Q: The target is the Plasmid pRiA4b Orf3-like domain-containing protein from Rhodospirillales.

Target sequence: MNTPASKPKPTLRLRVTMSGVRGMSRDIEIPASHSLAGLAKAIIGSMGWYFDHAYGFYDALGYHIHDSTVRYELFADMGDDGFMDDGPPAKSVKRAKVGQVFTAPGDKWQFLFDYGDDHRFFVEALGFEEVEIGVKYPRVLARKGKAPPQYPPEDDEDYDEED

Starting minibinder sequence: MSEKLIKAAEEAAKIMLEEIEEIMKELPAEGALEEISVKLYLAETDEGKPYVEVVADVYGTNKNGFDYLAEQLSYYVFLPQ

This is the structural model for those sequences.
């Protein structure tokens, strides 16, 4: 096949699951041209969560994200070398494109949202889709199961002295 | 022909900016919007029919000082003829 490499990979179907949460997934269709920041927004939105914390994408799939050889972090766009003191410098989530990171079905990355609460997701490319003219992207193609609450309800009776 | 394609892409960008304006009416009062950008990517279908992806990014800073991506969205349009 001698098709020029200039043909766009229009959109990807990505399956998102959450560590430790069985029976929950989201399938997100997102243009290959969108940034990892855009993907992070789409993932968190699909959970019904607020997009209010720092995050990163890691090629290590285990608990120890420092095992990663490649990482993309919001911190890189804030002038920092990244969350980890050692290891490779973090790359920009604003500049990295989804289609550069997810290039084939089966590509799988870990998404860590909120380094304090340590919410971990896995993002797997399922394949590529043709665009539909006039459709707004990204979009959620499938929802299975209920996402856990971002902030679990608790008896949170804070008594502020300085109101 | 090239000028015709550019003018069609500009019209697509104008439509996208109107959509962004509607989105901005729904943004929360907290935080500040700092950047709106629109990018156009020219491409072709497998049959060689040209189209444009119009990508809009809306960025700001939330109350906690983090970069706040309020929206990133795309539309795809065929160019006329």
């Amino acid at each position: 096949m001698n098709t020029p490499a200039s043909k766009p990979k229009p959109t990807l179907r990505l399956r998102v699951t959450m560590s430790g949460v069985r029976g929950m997934s989201r399938d997100i269709e997102i243009p290959a041209s969108h940034s990892l920041a855009g993907l992070a927004k789409a993932i968190i939105g699909s959970m019904g969560w607020y997009f209010d914390h720092a995050y990163g994408f890691y090629d290590a799939l285990g608990y120890h994200i420092h095992d990663s050889t490649v990482r993309y972090e919001l911190f890189a766009d804030m002038g920092d070398d990244g969350f980890m003191d050692d290891g490779p410098p973090a790359k920009s989530v604003k500049r990295a494109k989804v289609g550069q990171v997810f290039t084939a079905p089966g590509d799988k990355w870990q998404f860590l949202f909120d380094y304090g609460d340590d919410h971990r997701f896995f993002v797997e490319a399922l394949g590529f889709e043709e665009v539909e003219i006039g459709v707004k992207y990204p979009r959620v193609l499938a929802r299975k199961g209920k996402a856990p609450p971002q902030y679990p309800p608790e008896d949170d009776e804070d008594y502020d002295e300085e109101d | 022909m090239s000028e015709k394609l550019i003018k069609a892409a500009e019209e697509a960008a104008k439509i996208m900016l109107e959509e962004i304006e509607e989105i901005m009416k729904e943004l929360p009062a907290e935080g500040a919007l700092e950047e709106i950008s629109v990018k156009l990517y020219l491409a072709e279908t497998d049959e060689g029919k040209p189209y444009v992806e119009v990508v809009a990014d809306v960025y700001g800073t939330n109350k906690n000082g983090f970069d706040y991506l309020a929206e990133q969205l795309s539309y795809y349009v065929f160019l006329p003829q």

A: Every structure and binding outcome here is a prediction, and none has been measured.

Q: What happens in the first trial, binder serine 74 to asparagine?

A: The variant is a far poorer predicted binder. Ser74, in the third strand, hydrogen-bonds to target His34 and pairs its backbone with target Tyr137. With asparagine, the complex cannot be modelled reliably, perhaps because the larger side chain crowds this close approach. The starting sequence remains the working design.

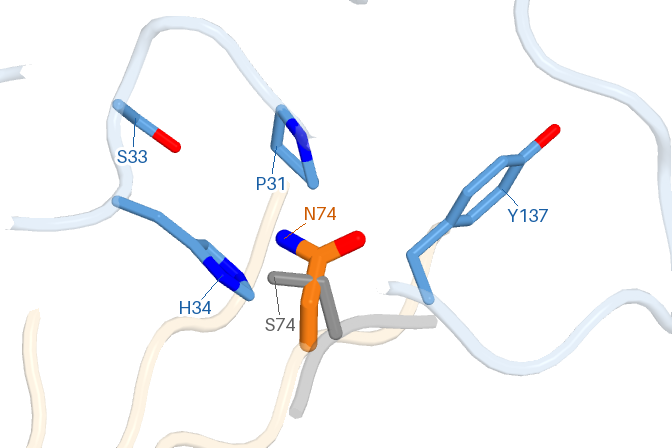
Serine 74 to asparagine near target Pro31, Ser33, His34 and Tyr137, with the old side chain gray, the new one orange and target residues blue. Throughout, dashed lines are the polar contacts of just the one model drawn; the discussion ignores those that don't recur across predictions.

Q: What about leucine 27 to isoleucine?

A: The substitution is computed to be neutral and is not kept. Neither side chain has a lasting contact with the target from this loop. Elsewhere, binder Phe66 gains contact with target Leu74, and binder Asp46 loses its salt bridge to target Lys7.

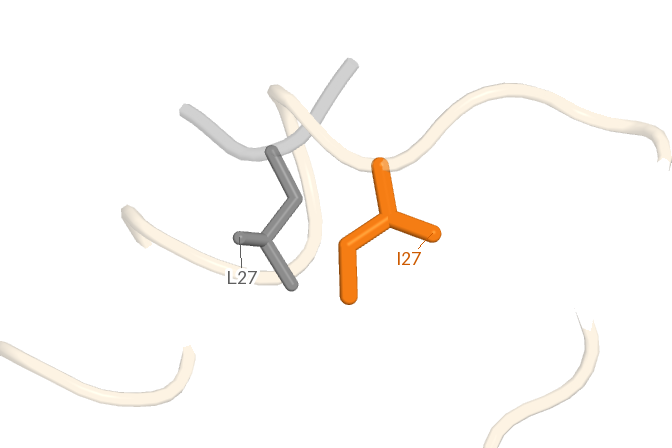
Leucine 27 to isoleucine, with no target residue near enough to draw.

Q: And alanine 43 to aspartate, in the first strand?

A: Predicted binding stays about the same. Alanine rests against target Pro8, whereas aspartate forms a salt bridge with target Lys7. Binder Asp46 loses its own bridge to that lysine, so the new charge may simply take over an existing role.

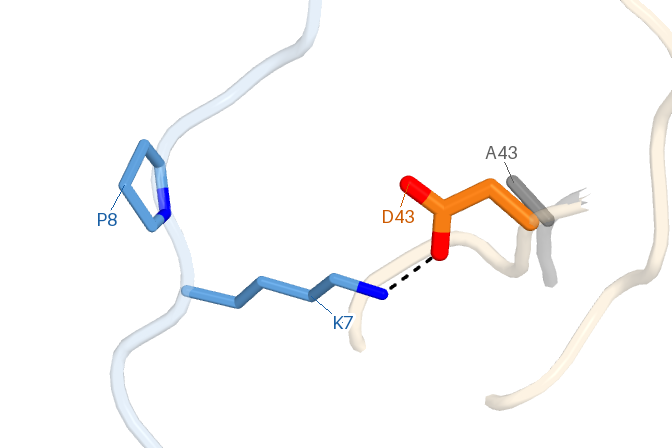
Alanine 43 to aspartate, beside target Lys7 and Pro8.

Q: How does tyrosine 41 to glutamate fare?

A: It is expected to bind about as well as the working design. On the first strand, tyrosine only grazes target Ser33 and Lys97, and glutamate grazes just Ser33, so there seems little to lose. Binder Phe78 gains contact with target Val131, while the Asp46 bridge drops out.

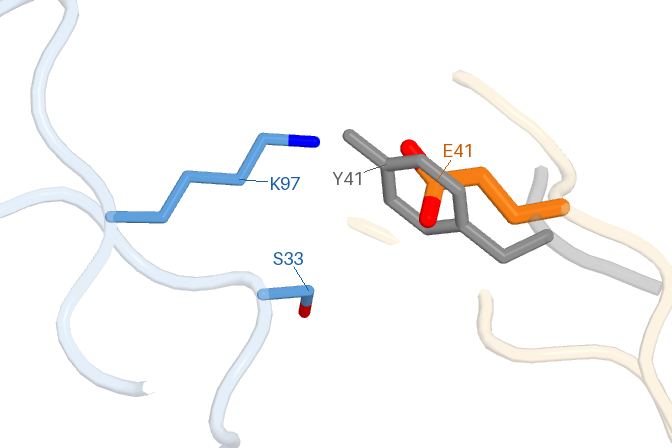
Tyrosine 41 to glutamate, near target Ser33 and Lys97.

Q: What does phenylalanine 66 to histidine do?

A: It makes no clear difference to predicted binding. Both rings lie against target Met78 from the third strand, which suggests that this contact tolerates a more polar ring. The binder's Asp46 bridge is again lost without evident cost.

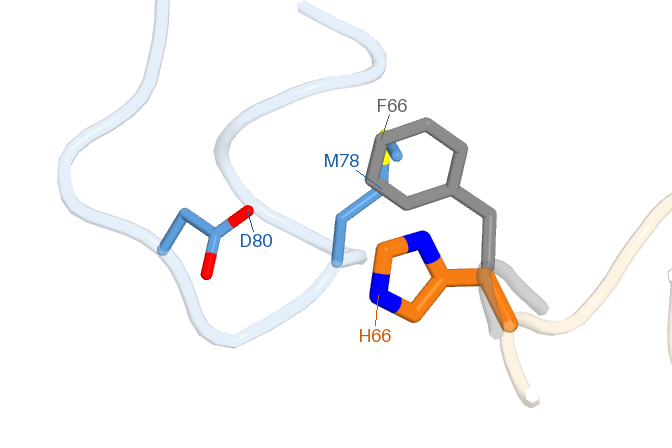
Phenylalanine 66 to histidine near target Met78 and Asp80, with the old binder overlaid on the new pose.

Q: What comes of glutamate 53 to aspartate?

A: The result is expected to be a weaker binder. Glu53 reaches from the second strand to hydrogen-bond with target Ser33. Aspartate has the same charge but is one carbon shorter and only brushes the serine, so reach probably matters. The Asp46 bridge also goes, as it does in neutral trials.

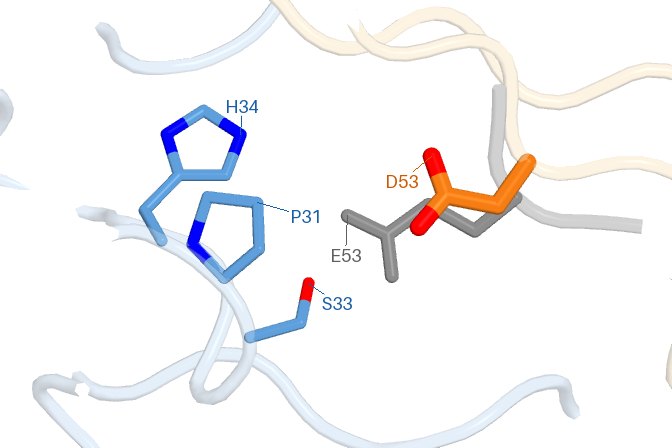
Glutamate 53 to aspartate, near target Pro31, Ser33 and His34.

Q: How about glutamine 72 to phenylalanine?

A: This is computed to be strongly unfavorable. From the third strand, Gln72 nestles against target His34 and Gly38 and hydrogen-bonds to both the backbone and side chain of target Ser35. Phenylalanine yields no dependable model of the complex. Its ring cannot make those bonds and may be too bulky.

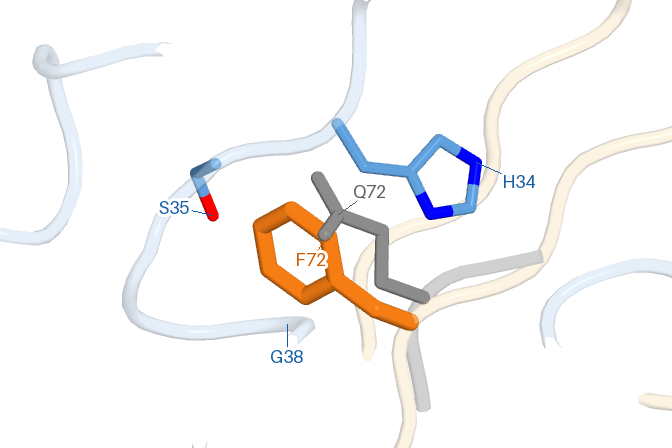
Glutamine 72 to phenylalanine, beside target His34, Ser35 and Gly38.

Q: And glutamine 72 to asparagine?

A: It is a poorer predicted binder, though less severely so. Asparagine keeps the same contacts, including the bonds to target Ser35. Binder Leu73 loses contact with target Lys136, while binder Glu19 settles against that lysine and binder Phe66 meets target Ala54. The shorter amide may shift the strand to keep its bonds, but the contacts do not settle the cause. Glutamine stays.

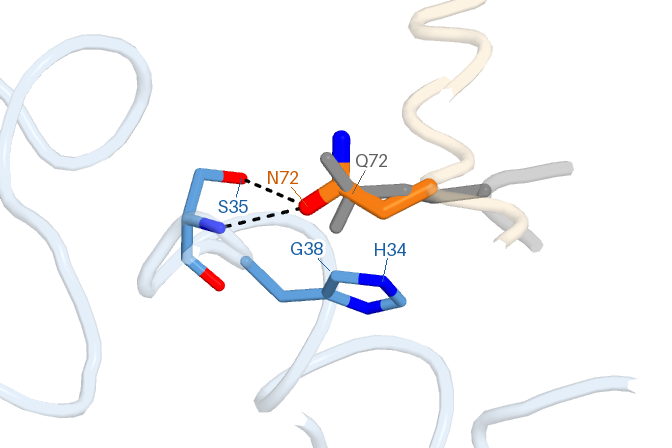
Glutamine 72 to asparagine, beside target His34, Ser35 and Gly38.

Q: What follows from phenylalanine 78 to leucine?

A: The prediction is essentially unchanged. Both side chains, on the third strand, lean on target Ile133, so a nonaromatic hydrophobic group appears sufficient. Binder Asp46 switches its salt bridge from target Lys7 to Lys9.

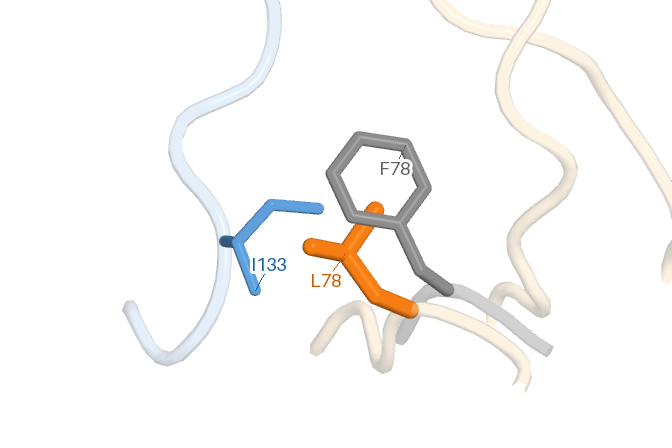
Phenylalanine 78 to leucine, next to target Ile133.

Q: What is the effect of tyrosine 59 to isoleucine?

A: A weaker binder is expected. Tyr59, in the second strand, lies against target Lys94, and isoleucine has no sustained target contact. A broad ring probably covers the lysine's hydrocarbon stem better than a short branched chain. Binder Asp67 gains a salt bridge to Lys94, but the Asp46 bridge and binder Gln72's contact with target Gly38 disappear.

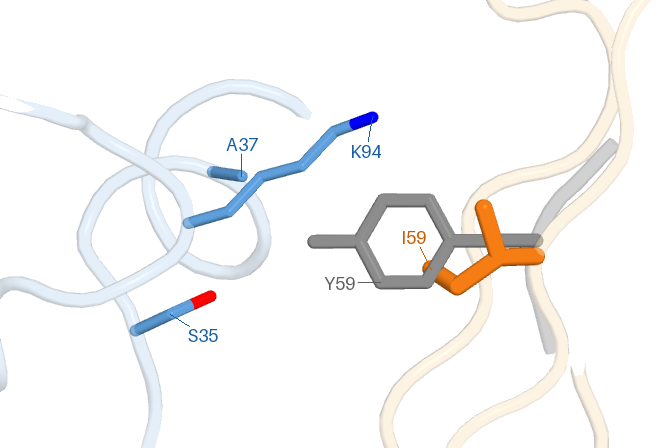
Tyrosine 59 to isoleucine, near target Ser35, Ala37 and Lys94.

Q: And glutamate 35 to glycine in the binder?

A: It is computed to be neither favorable nor unfavorable. Glycine gives up the first strand's salt bridge to target Lys94, which therefore seems dispensable. Binder Glu19 settles against target Lys136. The Asp46 bridge and the Gln72 contact with Gly38 vanish here too, pointing to the lost ring as the likelier problem in the previous trial.

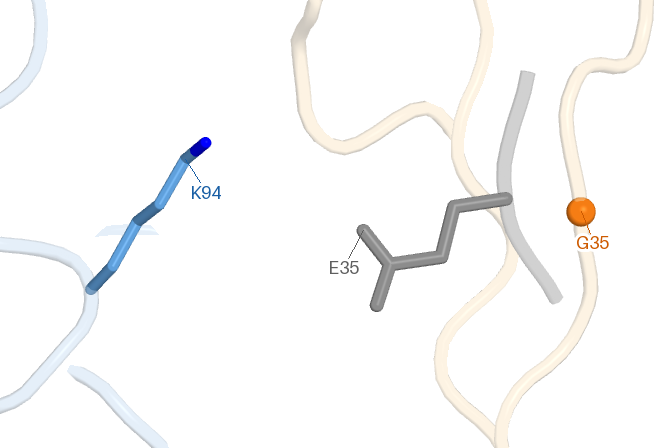
Glutamate 35 to glycine, near target Lys94.

Q: How does glutamate 53 to isoleucine turn out?

A: The variant is expected to be a much weaker binder. Isoleucine cannot replace the hydrogen bond to target Ser33, and no trustworthy bound arrangement emerges. Together with the aspartate result, this suggests that the position needs both length and a polar tip.

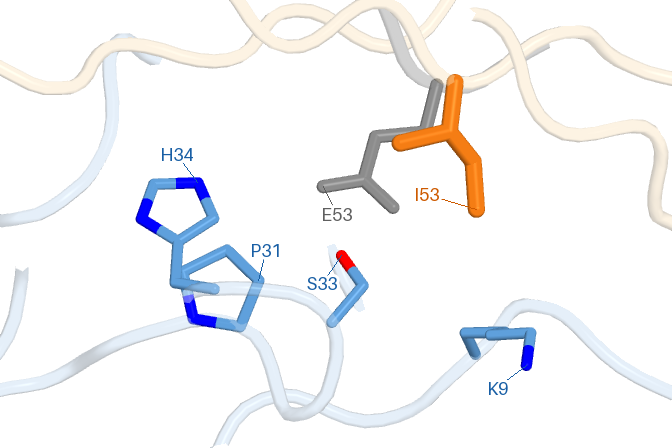
Glutamate 53 to isoleucine, near target Lys9, Pro31, Ser33 and His34.

Q: What about aspartate 46 to asparagine?

A: Predicted binding holds level. In its loop, Asp46 touches and forms a salt bridge with target Lys7, but also sits near the like charge of target Glu130. Uncharged asparagine only skims these residues and target Ser6. Lost attraction and relieved repulsion may cancel, or both may be minor. The working design is still the starting sequence.

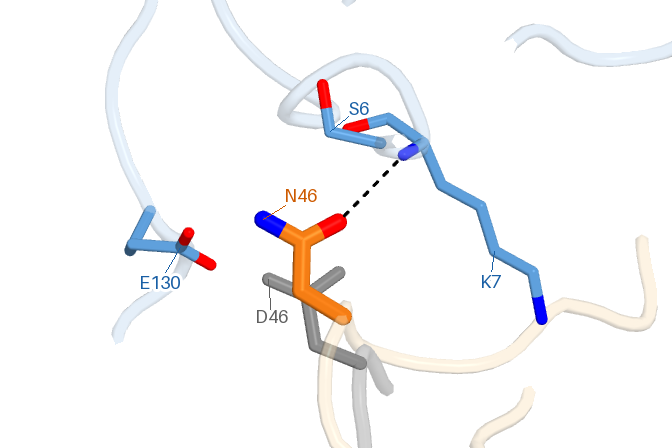
Aspartate 46 to asparagine, near target Ser6, Lys7 and Glu130.

Q: What does glutamate 71 to aspartate bring?

A: This substitution is computed to be favorable and enters the working design. Either acid makes only glancing contact with target Lys41 from the third strand. The salt bridge to target Lys7 passes from binder Asp46 to binder Glu44. These contacts do not explain the gain.

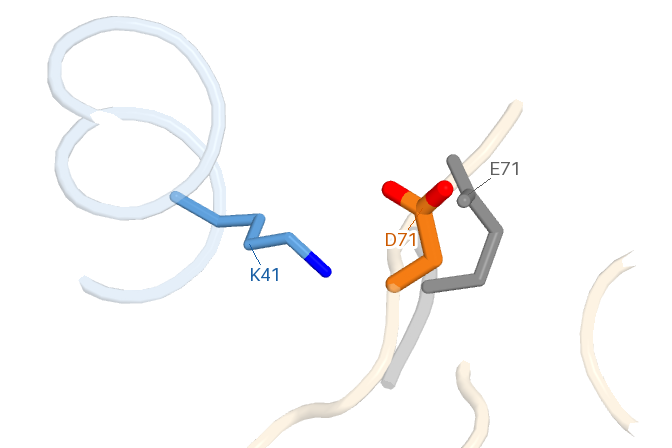
Glutamate 71 to aspartate, near target Lys41.

Q: On that background, how does aspartate 46 to arginine do?

A: It gives a poorer predicted binder and is dropped. Asp46 now has only its like-charge neighbor, target Glu130. Arginine instead lands near target Lys9, another like charge. Since asparagine is tolerated on the earlier background, the cost probably comes from adding a long, positive side chain near the target's lysines rather than from removing the acid.

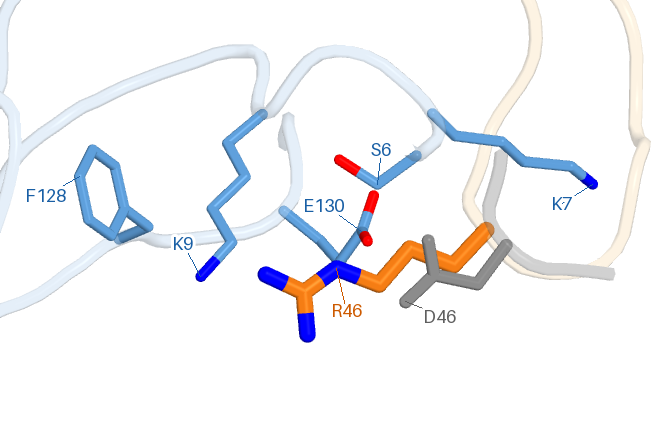
Aspartate 46 to arginine, near target Ser6, Lys7, Lys9, Phe128 and Glu130.

Q: And aspartate 67 to valine?

A: The variant is expected to be a stronger binder and becomes the working design, carrying both Val67 and Asp71. Neither aspartate nor valine holds a contact with the target here. Binder Tyr41 comes to rest on target Ser33, and the Glu44 bridge to target Lys7 is lost. Valine suits β-strands better than aspartate does and may steady the third strand, though that is an inference.

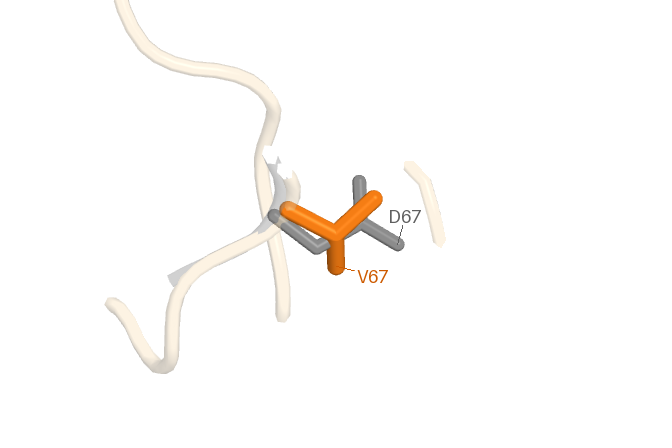
Aspartate 67 to valine, with no target residue within drawing range.

Q: What happens with tyrosine 68 to arginine?

A: The substitution is computed to be unfavorable, so tyrosine stays. Tyr68, in the third strand, has no persistent target contact, while arginine adds a hydrogen bond to the backbone of target Phe51. The contacts leave the decline unexplained, and show that an extra bond need not improve a prediction.

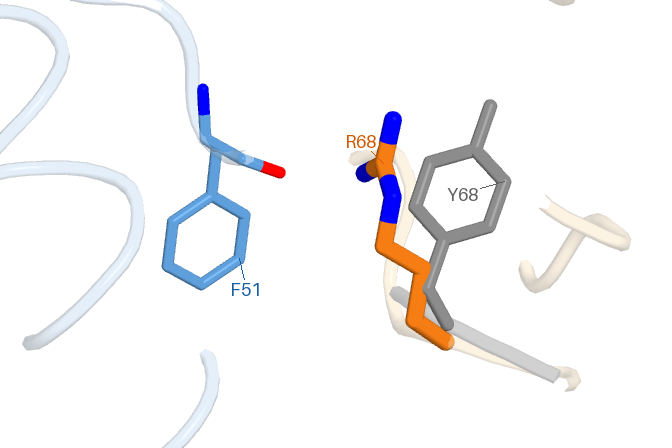
Tyrosine 68 to arginine, beside target Phe51.

Q: Which design comes out best overall?

A: The one combining glutamate 71 to aspartate with aspartate 67 to valine. It is a far better predicted binder than the start, and its interface is modelled with confidence.

Final sequence: MSEKLIKAAEEAAKIMLEEIEEIMKELPAEGALEEISVKLYLAETDEGKPYVEVVADVYGTNKNGFVYLADQLSYYVFLPQ

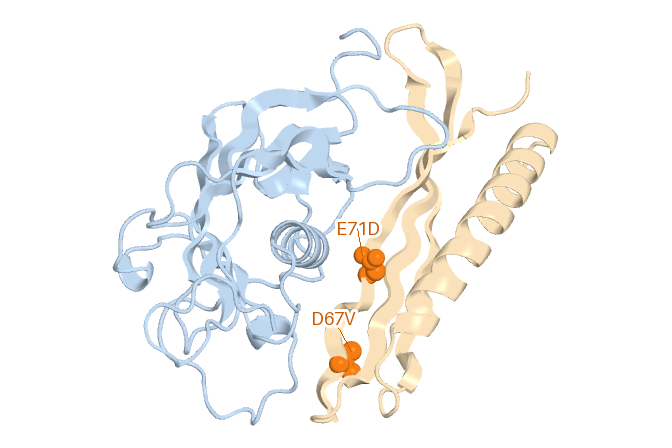
The final complex, with the target pale blue, the binder pale orange and the substituted side chains Val67 and Asp71 as orange spheres.

Q: What does this target want from a binder?

A: The predictions favor a strand running along target Gly134 to Tyr137, held by backbone hydrogen bonds from binder Ser74 and Tyr76. Binder Leu73, Tyr75 and Tyr76 add side-chain contacts there, though these positions are untested.

The most sensitive positions face target Ser33 to Ser35. There the predictions favor a small serine at binder position 74, a full-length glutamine at 72 and a long polar glutamate at 53. They also favor the tyrosine ring at 59 against target Lys94. There is more freedom at binder position 66, where histidine also serves against target Met78, and at 78, where leucine serves against target Ile133. Valine at 67 and aspartate at 71 are preferred despite little direct contact.

On this evidence, avoid enlarging binder residue 74, shortening 53 or 72 or making them hydrophobic, trading the ring at 59 for isoleucine, and placing arginine at 46 or 68. The salt bridges to target Lys7 and Lys94 can be lost at little predicted cost, so the polar fit around target Ser33 to Ser35 deserves priority.